Binder substitutions against a Campylobacteraceae HMA domain-containing protein

The target was an HMA domain-containing protein from Campylobacteraceae, or possibly one domain of it: MKTFEANNIHCQNCANTIKNALEDDFGKIEVDLSKEPRQVRVDLKDSEVEKFKSEMADLGFDIIKEL

The starting design was an 80-residue minibinder: SMKEPLKAILRALATEDPEERRRIIRQYSGEIDDPDALHVILMMALMAGRISEREFREIVREAQSGSRSYQDILLEIAEQ

Co-folded model of the target and the binder:
């Protein structure tokens, strides 16, 4: 389970969009709207991290850092 | 899948060339049927300065009430 901080995740619609677009590729995604910056949790292999970051950036939700 | 139309529209909203932006948004305007995706597009249009806060609130209300189709909304966004 990896945790990332990400930009531009304003509301539940953003969280749902991330899940709907990416869960088929990466498995279950949790979005924590109680944090600032917002956090995204997903069970990624180390080899999948760069692809995940690229997909998030394509949606406008750039990854800031891994926690 | 809807992932590609969504990415194309979001990239277009960040594009400086208004004709390229219009072309891409019009091309994909019929392919967004998810209310969460539409809301993200509208939010990104607001953040990019393509619509005002007043326009954002009006369009969100129209989408939620069903008084305008998503395609008609996106065609309006394309002309901004």
């Amino acid at each position: 389970m990896k945790t990332f901080e990400a930009n531009n995740i304003h509301c539940q619609n953003c969280a749902n969009t991330i899940k709907n677009a990416l869960e088929d590729d990466f498995g279950k995604i949790e979005v924590d709207l109680s944090k600032e910056p917002r956090q995204v949790r997903v069970d990624l292999k180390d080899s999948e991290v760069e692809k995940f970051k690229s997909e998030m950036a394509d949606l406008g939700f750039d990854i800031i850092k891994e926690l | 899948s809807m992932k590609e139309p969504l990415k194309a529209i979001l990239r277009a909203l960040a594009t400086e060339d208004p004709e390229e932006r219009r072309r891409i948004i019009r091309q994909y305007s019929g392919e967004i049927d998810d209310p969460d995706a539409l809301h993200v597009i509208l939010m990104m249009a607001l953040m990019a300065g393509r619509i005002s806060e007043r326009e954002f609130r009006e369009i969100v209300r129209e989408a939620q009430s069903g008084s305008r189709s998503y395609q008609d909304i996106l065609l309006e966004i394309a002309e901004q």

Nothing here was measured; all structures and outcomes were computed predictions.

Trial 1 changed the starting binder's K to G at position 3 and D to L at position 36, for a large predicted loss. K3 had formed salt bridges with target D25 and E55, while D36 had hydrogen-bonded to target N13 and N16. Neither new residue could supply those polar interactions, which may explain why the variant could not be placed reliably on the target.

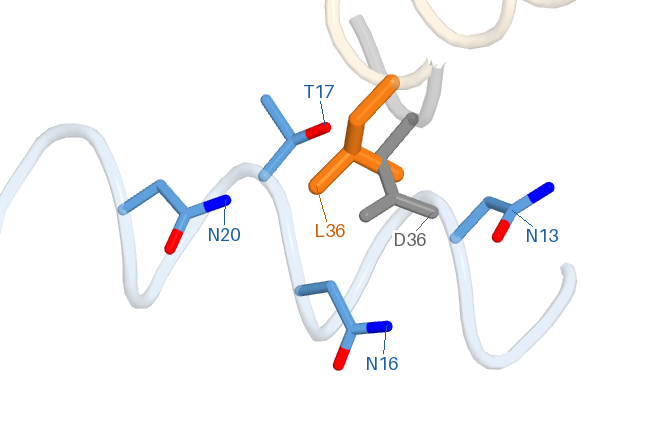
D to L at binder position 36, with the old side chain in gray, the new one in orange, and target N13, N16, T17 and N20 in blue. In every panel, a dashed line is a polar contact in that particular model; the description keeps to bonds found in a majority of the models.

Trial 2 paired D to L at position 36 with H to S at position 39, and computed binding went down sharply. Both original residues sat on the binder's helix 3 and lay against target N13. No dependable complex emerged, so disruption around that asparagine was only a plausible cause.

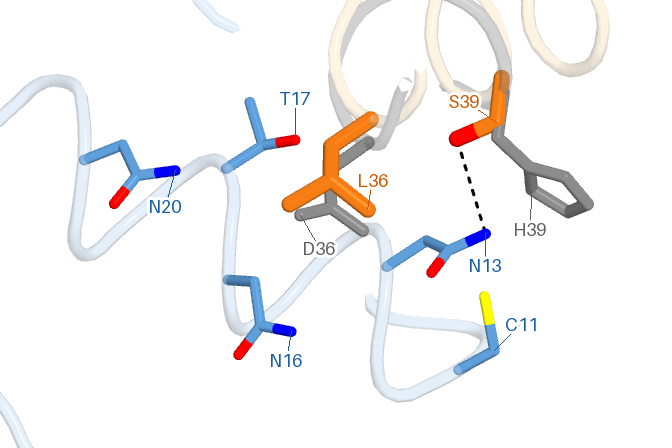
D to L at position 36 and H to S at position 39, near target C11, N13 and N16.

In trial 3, L to F at position 6 and H to A at position 39 made the modelled interaction much weaker. L6, on helix 1, had rested against target L59, and H39 against target N13. One site gained bulk while the other lost it, but the uncertain structure could not show which mattered.

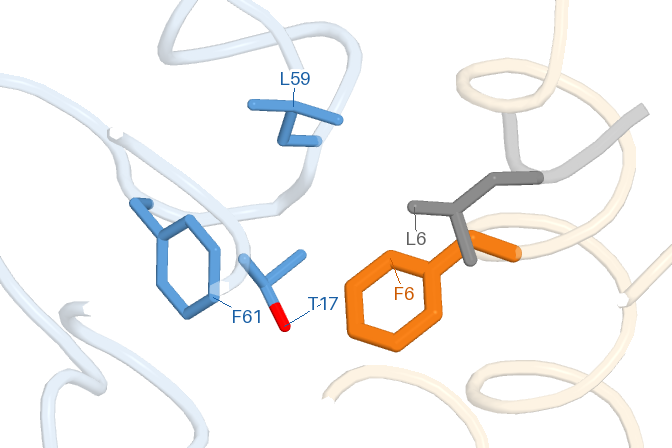
L to F at position 6, with target T17, L59 and F61.

Trial 4 combined D to L at position 34, D to R at position 36 and M to W at position 44. The predicted loss was large. Loop residue D34 had hydrogen-bonded to target N20, next to the bonds made by D36, and M44 had covered target G60 and F61. Lost hydrogen bonds or added bulk could have been responsible, though no reliable placement was available to check.

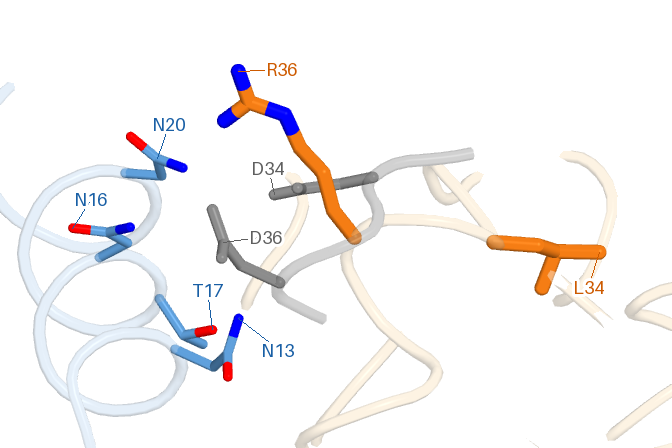
D to R at position 36 and D to L at position 34, overlaid on the earlier design's pose beside target N13, N16 and N20.

With K to T at position 3 and A to M at position 37, computed binding went down in trial 5. T3 still touched target A21 but lacked the lysine's salt bridges to target D25 and E55. M37 only grazed target T17 and N20, so it apparently offered little in return.

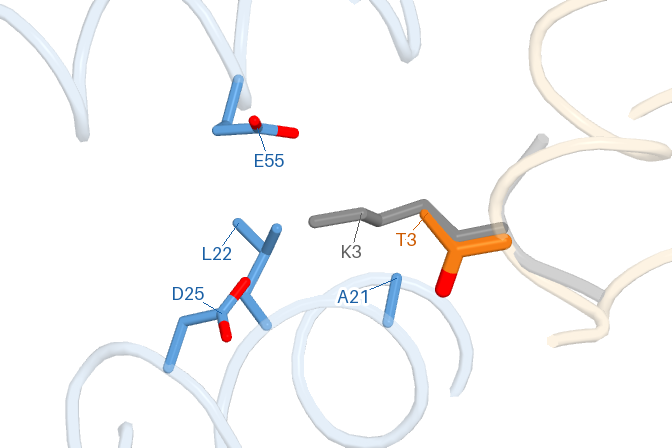
K to T at position 3, with target A21, L22, D25 and E55.

Trial 6 introduced K to L at position 3, L to Y at position 10 and A to D at position 37, and brought a large predicted loss. Previously, K3 had paired with target D25 and E55, L10 had contacted target L59, and A37 had brushed target T17. The variant had no trustworthy bound arrangement, and no single substitution could be blamed.

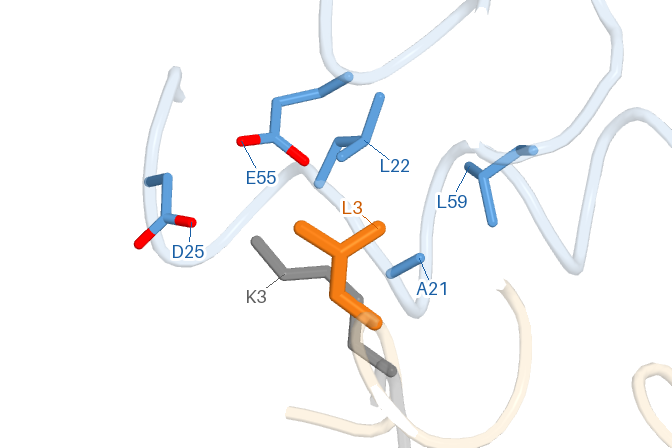
K to L at position 3, beside target A21, L22, D25, E55 and L59.

Trial 7 made three substitutions: L to F at position 6, H to L at position 39 and V to T at position 40. The modelled interaction got weaker. F6 reached target T17 as well as L59, L39 stayed against target N13, and T40 hydrogen-bonded to target T17 and the backbone of N13 and C14. However, position 40 left target F61, binder K7 lost its salt bridge to target E55, and binder L10 came off target L59. Those losses may have outweighed the new bonds.

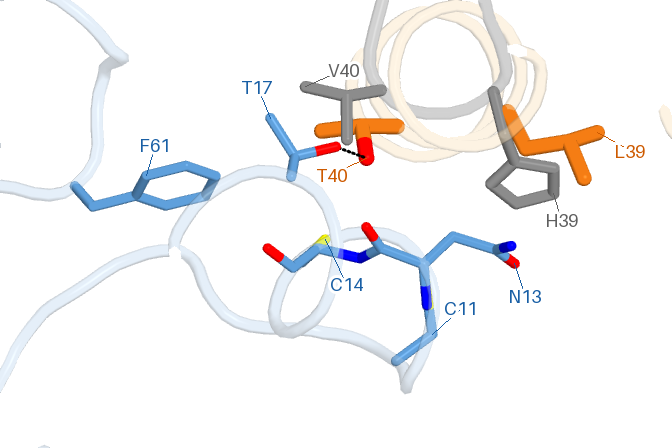
V to T at position 40 and H to L at position 39, with target N13, C14, T17 and F61.

In trial 8, L to F at position 10 and D to E at position 34 sent computed binding far down. Each kept its target partner, L59 and N20 respectively. Elsewhere, binder L6 separated from target L59, and V40 traded target T17 and F61 for N13. The larger side chains may have preserved their own contacts by displacing others.

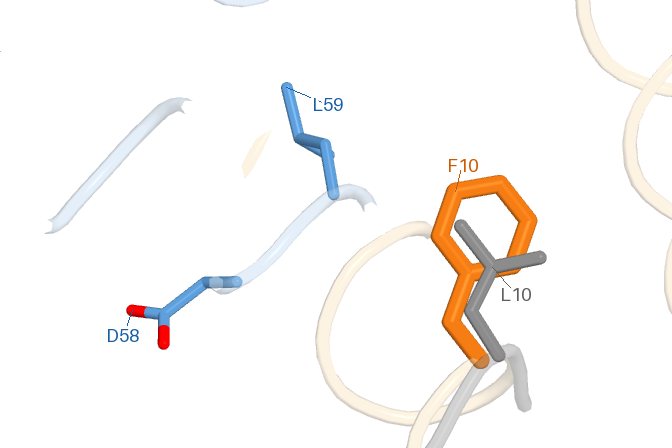
L to F at position 10, next to target D58 and L59.

Trial 9 changed D to T at position 36, H to L at position 39 and M to Q at position 47, giving a large predicted loss. The binder's placement became uncertain. M47 had hardly reached target N8, and L39 had been compatible with a defined complex in trial 7. Suspicion therefore fell on T36, whose short, branched side chain might not reproduce the aspartate's bonds to target N13 and N16.

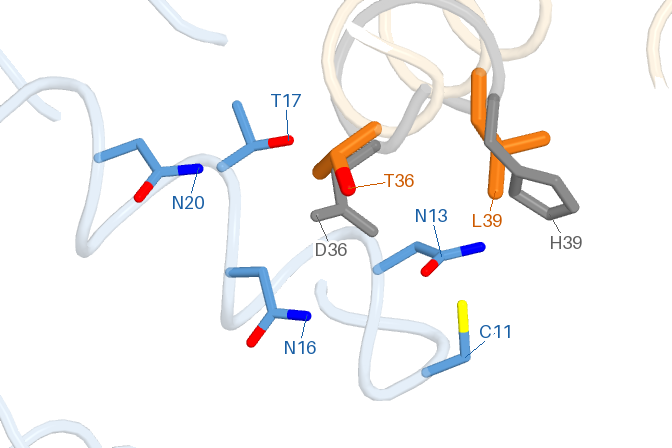
D to T at position 36 and H to L at position 39, near target N13, N16 and T17.

Trial 10 tested K to R at positions 3 and 7 with A to S at position 37, and the modelled interaction became much weaker. The lysines had engaged the target's acidic D25, E55 and D58. Arginine retained their charge, yet no credible complex formed. Side-chain shape or the added hydroxyl near target T17 could have mattered.

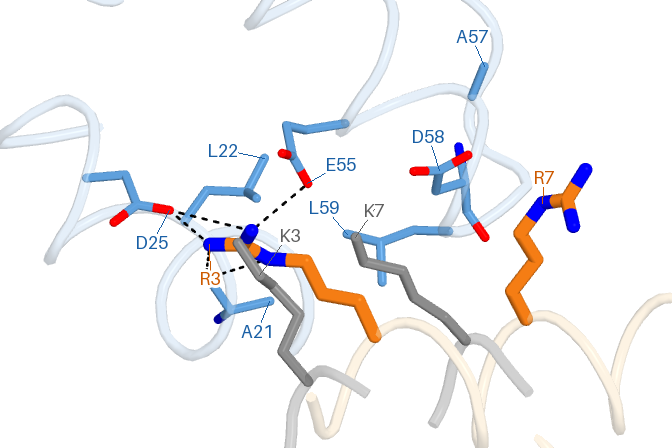
K to R at positions 3 and 7, with target D25, E55 and D58.

Trial 11 brought together K to M at position 3, A to Q at position 37 and M to Q at position 43. Computed binding fell steeply. Q43 remained against target H10 and added a hydrogen bond to the target backbone at N8, but M3 found no lasting partner to replace the salt bridges. Binder D34 also lost target N20, and M44 lost target G60 and F61, suggesting a broadly loosened interface.

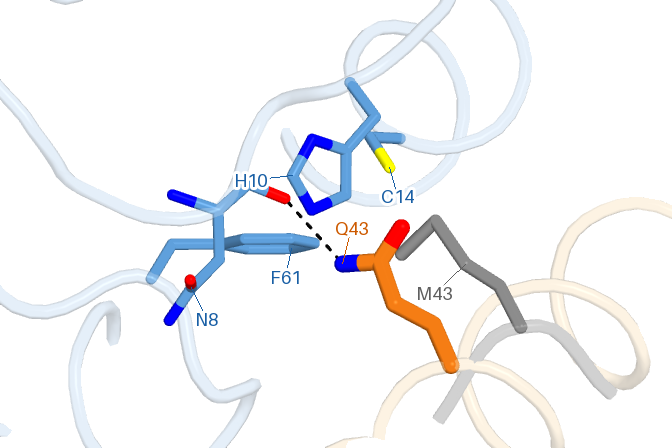
M to Q at position 43, among target N8, H10, C14 and F61.

In trial 12, K to L at position 7 and D to T at position 34 produced a large predicted loss. L7 lay against target D58 and L59 but could not form the lysine's salt bridges, and T34 did not keep the hydrogen bond to target N20. Either missing interaction could have been costly. The starting design remained the current lead.

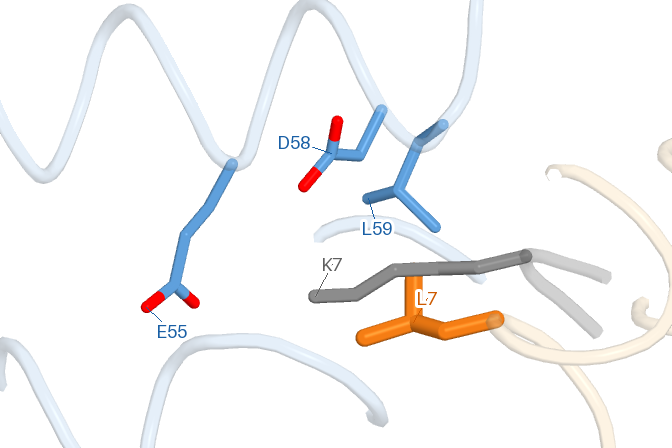
K to L at position 7, with target E55, D58 and L59.

Trial 13 combined D to N at position 36, M to R at position 44 and L to N at position 75. The predicted gain was large. N36 kept the hydrogen bonds to target N13 and N16 while shedding a charge, which may have eased its burial. R44 stayed against target G60, left F61 and hydrogen-bonded to the target backbone at L59, where a helix ends and free carbonyls can suit arginine. The backbone of binder A37 also gained a bond to target T17. Position 75 had no persistent target contact before or after. No substitution was isolated, and all three were carried forward in the current lead.

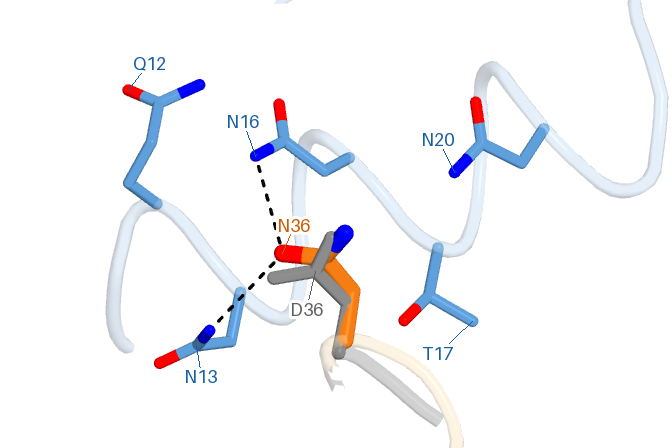
D to N at position 36, with target Q12, N13, N16, T17 and N20.

Trial 14 changed L to K at position 6, D to V at position 34 and A to D at position 37, and computed binding dropped far below the current lead. The replaced residues had contacted target L59, N20 and T17, respectively. With no reliable structure, charges in close-fitting sites and a missing hydrogen bond at position 34 were only possible explanations.

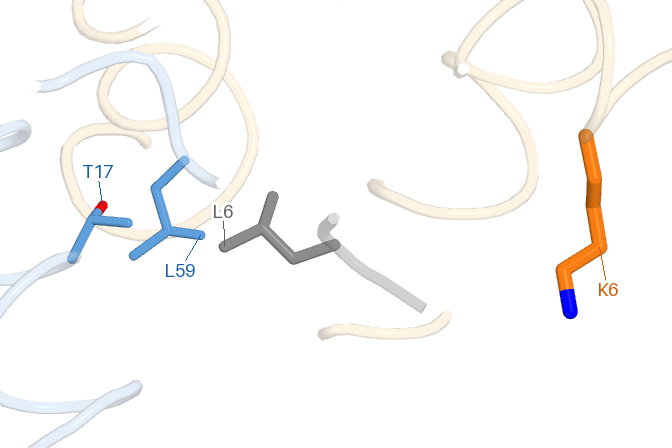
L to K at position 6, overlaid on the earlier design's pose beside target T17 and L59.

In trial 15, S to N at position 1, H to Y at position 39 and R to K at position 44 weakened the modelled interaction. N1 lost the serine's bond to the target backbone at A21, while Y39 added contact with target C11. K44 bonded to the target backbone at G60 instead of L59. Positive charge alone may not have replaced arginine's geometry, although the other substitutions clouded that reading.

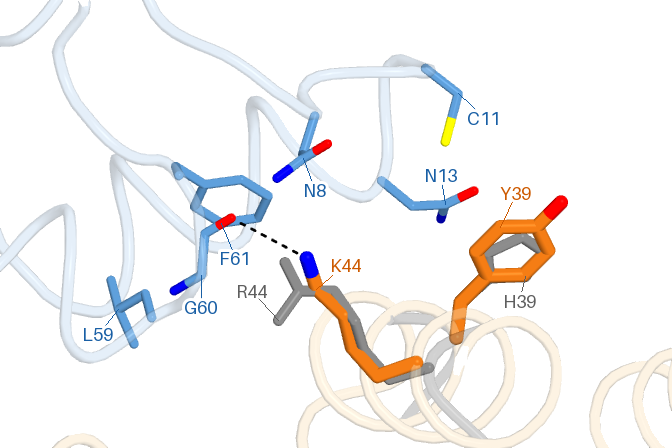
R to K at position 44 and H to Y at position 39, with target C11, N13, L59 and G60.

Trial 16 paired M to N at position 43 with R to M at position 44, for a large predicted loss. N43 still met target H10, but the restored M44 only skimmed target G60 and could not hydrogen-bond to the L59 backbone. Binder A37 also lost its bond to target T17. This supported a role for R44 in the earlier gain, without excluding a cost at position 43.

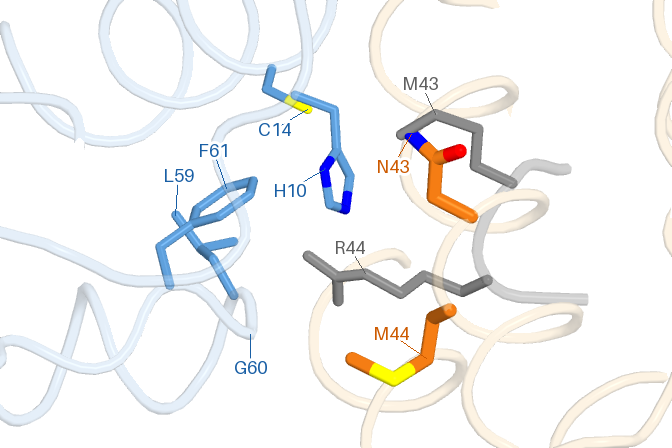
R to M at position 44 and M to N at position 43, near target H10, L59, G60 and F61.

With K to L at position 3 and L to V at position 13, computed binding went up in trial 17. L3 gave up the salt bridges and settled against the hydrophobic target residues L22 and L59. Binder M2 gained contact with target N20 and A21, although binder E4 came close to the like-charged target E55. Position 13 had no sustained target contact, so the new packing was the likelier cause, but an indirect effect of V13 remained possible. L3 had also appeared in trial 6, where its companions or the earlier background may have caused the loss. Both substitutions entered the current lead.

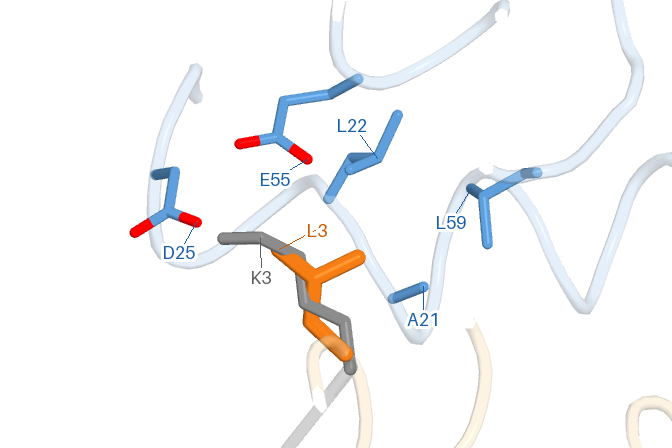
K to L at position 3, with target A21, L22, D25, E55 and L59.

Trial 18 changed L to M at position 3 and R to E at position 44, making the modelled interaction much weaker. No convincing bound arrangement remained. Glutamate could not donate the arginine's hydrogen bond to the target backbone at L59, and methionine may have fitted target L22 and L59 less well than leucine.

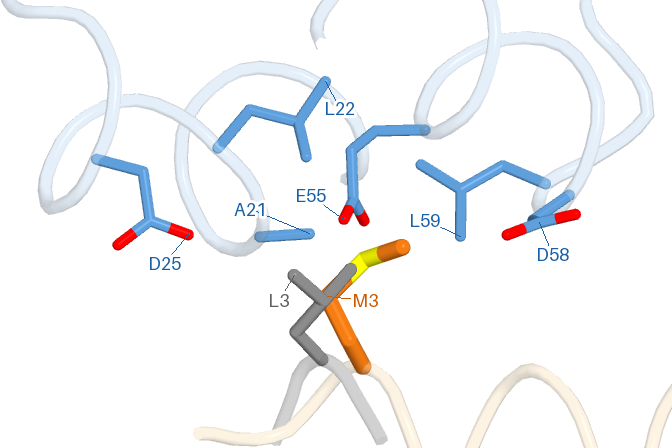
L to M at position 3, near target A21, L22, E55 and L59.

In trial 19, M to D at position 2 and V to T at position 40 left computed binding about the same. D2 lost the contacts with target N20 and A21, while T40 exchanged packing for hydrogen bonds to target T17 and the N13 backbone. Binder L3 shifted from target L22 and L59 to A21, and binder M43 and M47 met target H10. Gains and losses may have cancelled, and neither substitution was kept.

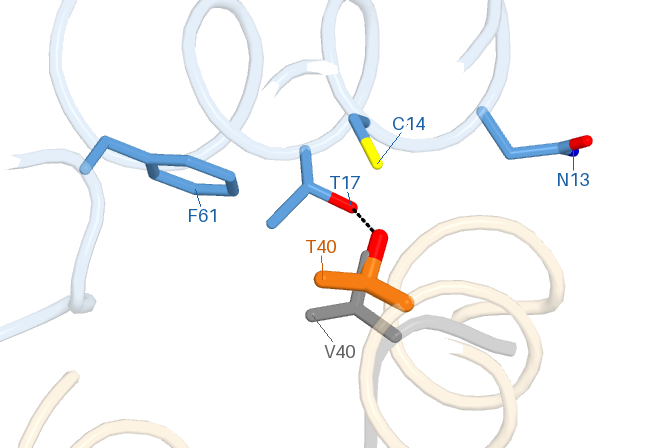
V to T at position 40, with target N13, C14, T17 and F61.

The best design overall came from trial 17, with a confidently modelled interface and a large predicted gain over the start. It carried L3, V13, N36, R44 and N75: SMLEPLKAILRAVATEDPEERRRIIRQYSGEIDDPNALHVILMRALMAGRISEREFREIVREAQSGSRSYQDILNEIAEQ

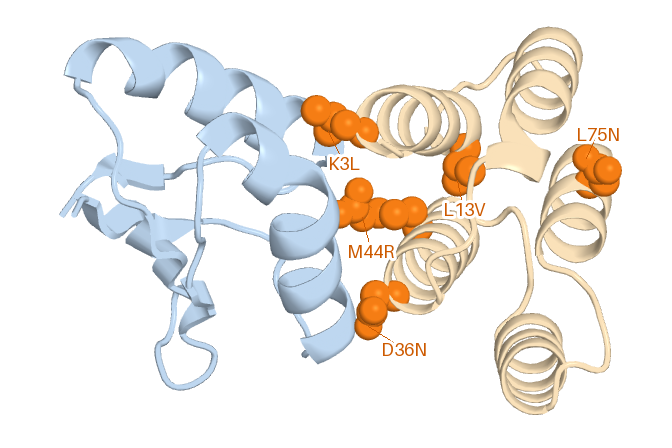
The final complex, with the target in pale blue, the binder in pale orange and side chains that differ from the start as orange spheres.

On the binder's helix 1, the predictions favored leucines at positions 3, 6 and 10 around target L59, with L3 also reaching target L22. Beside them, K7 supplied a positive charge for target E55 and D58. Variants with aromatic residues at position 6 or 10, lysine at position 6, or a replacement for K7 all showed predicted losses.

On helix 3 and the loop before it, the predictions favored well-placed hydrogen-bonding groups: D34 for target N20, N36 for target N13 and N16, and R44 for the target backbone at L59. They also favored a small A37 beside target T17, H39 against target N13, and M43, which ended against target C11. Position 40 suited a compact valine against target C14 and T17, with threonine tolerated in one combination.

Because substitutions always came in groups, the lessons for individual positions remained inferences. The predictions most consistently favored avoiding leucine, arginine or threonine at position 36, larger residues at position 37, and the loss of D34 or R44. Keeping the hydrophobic cluster and the hydrogen bonds together appeared to matter more than adding any one contact.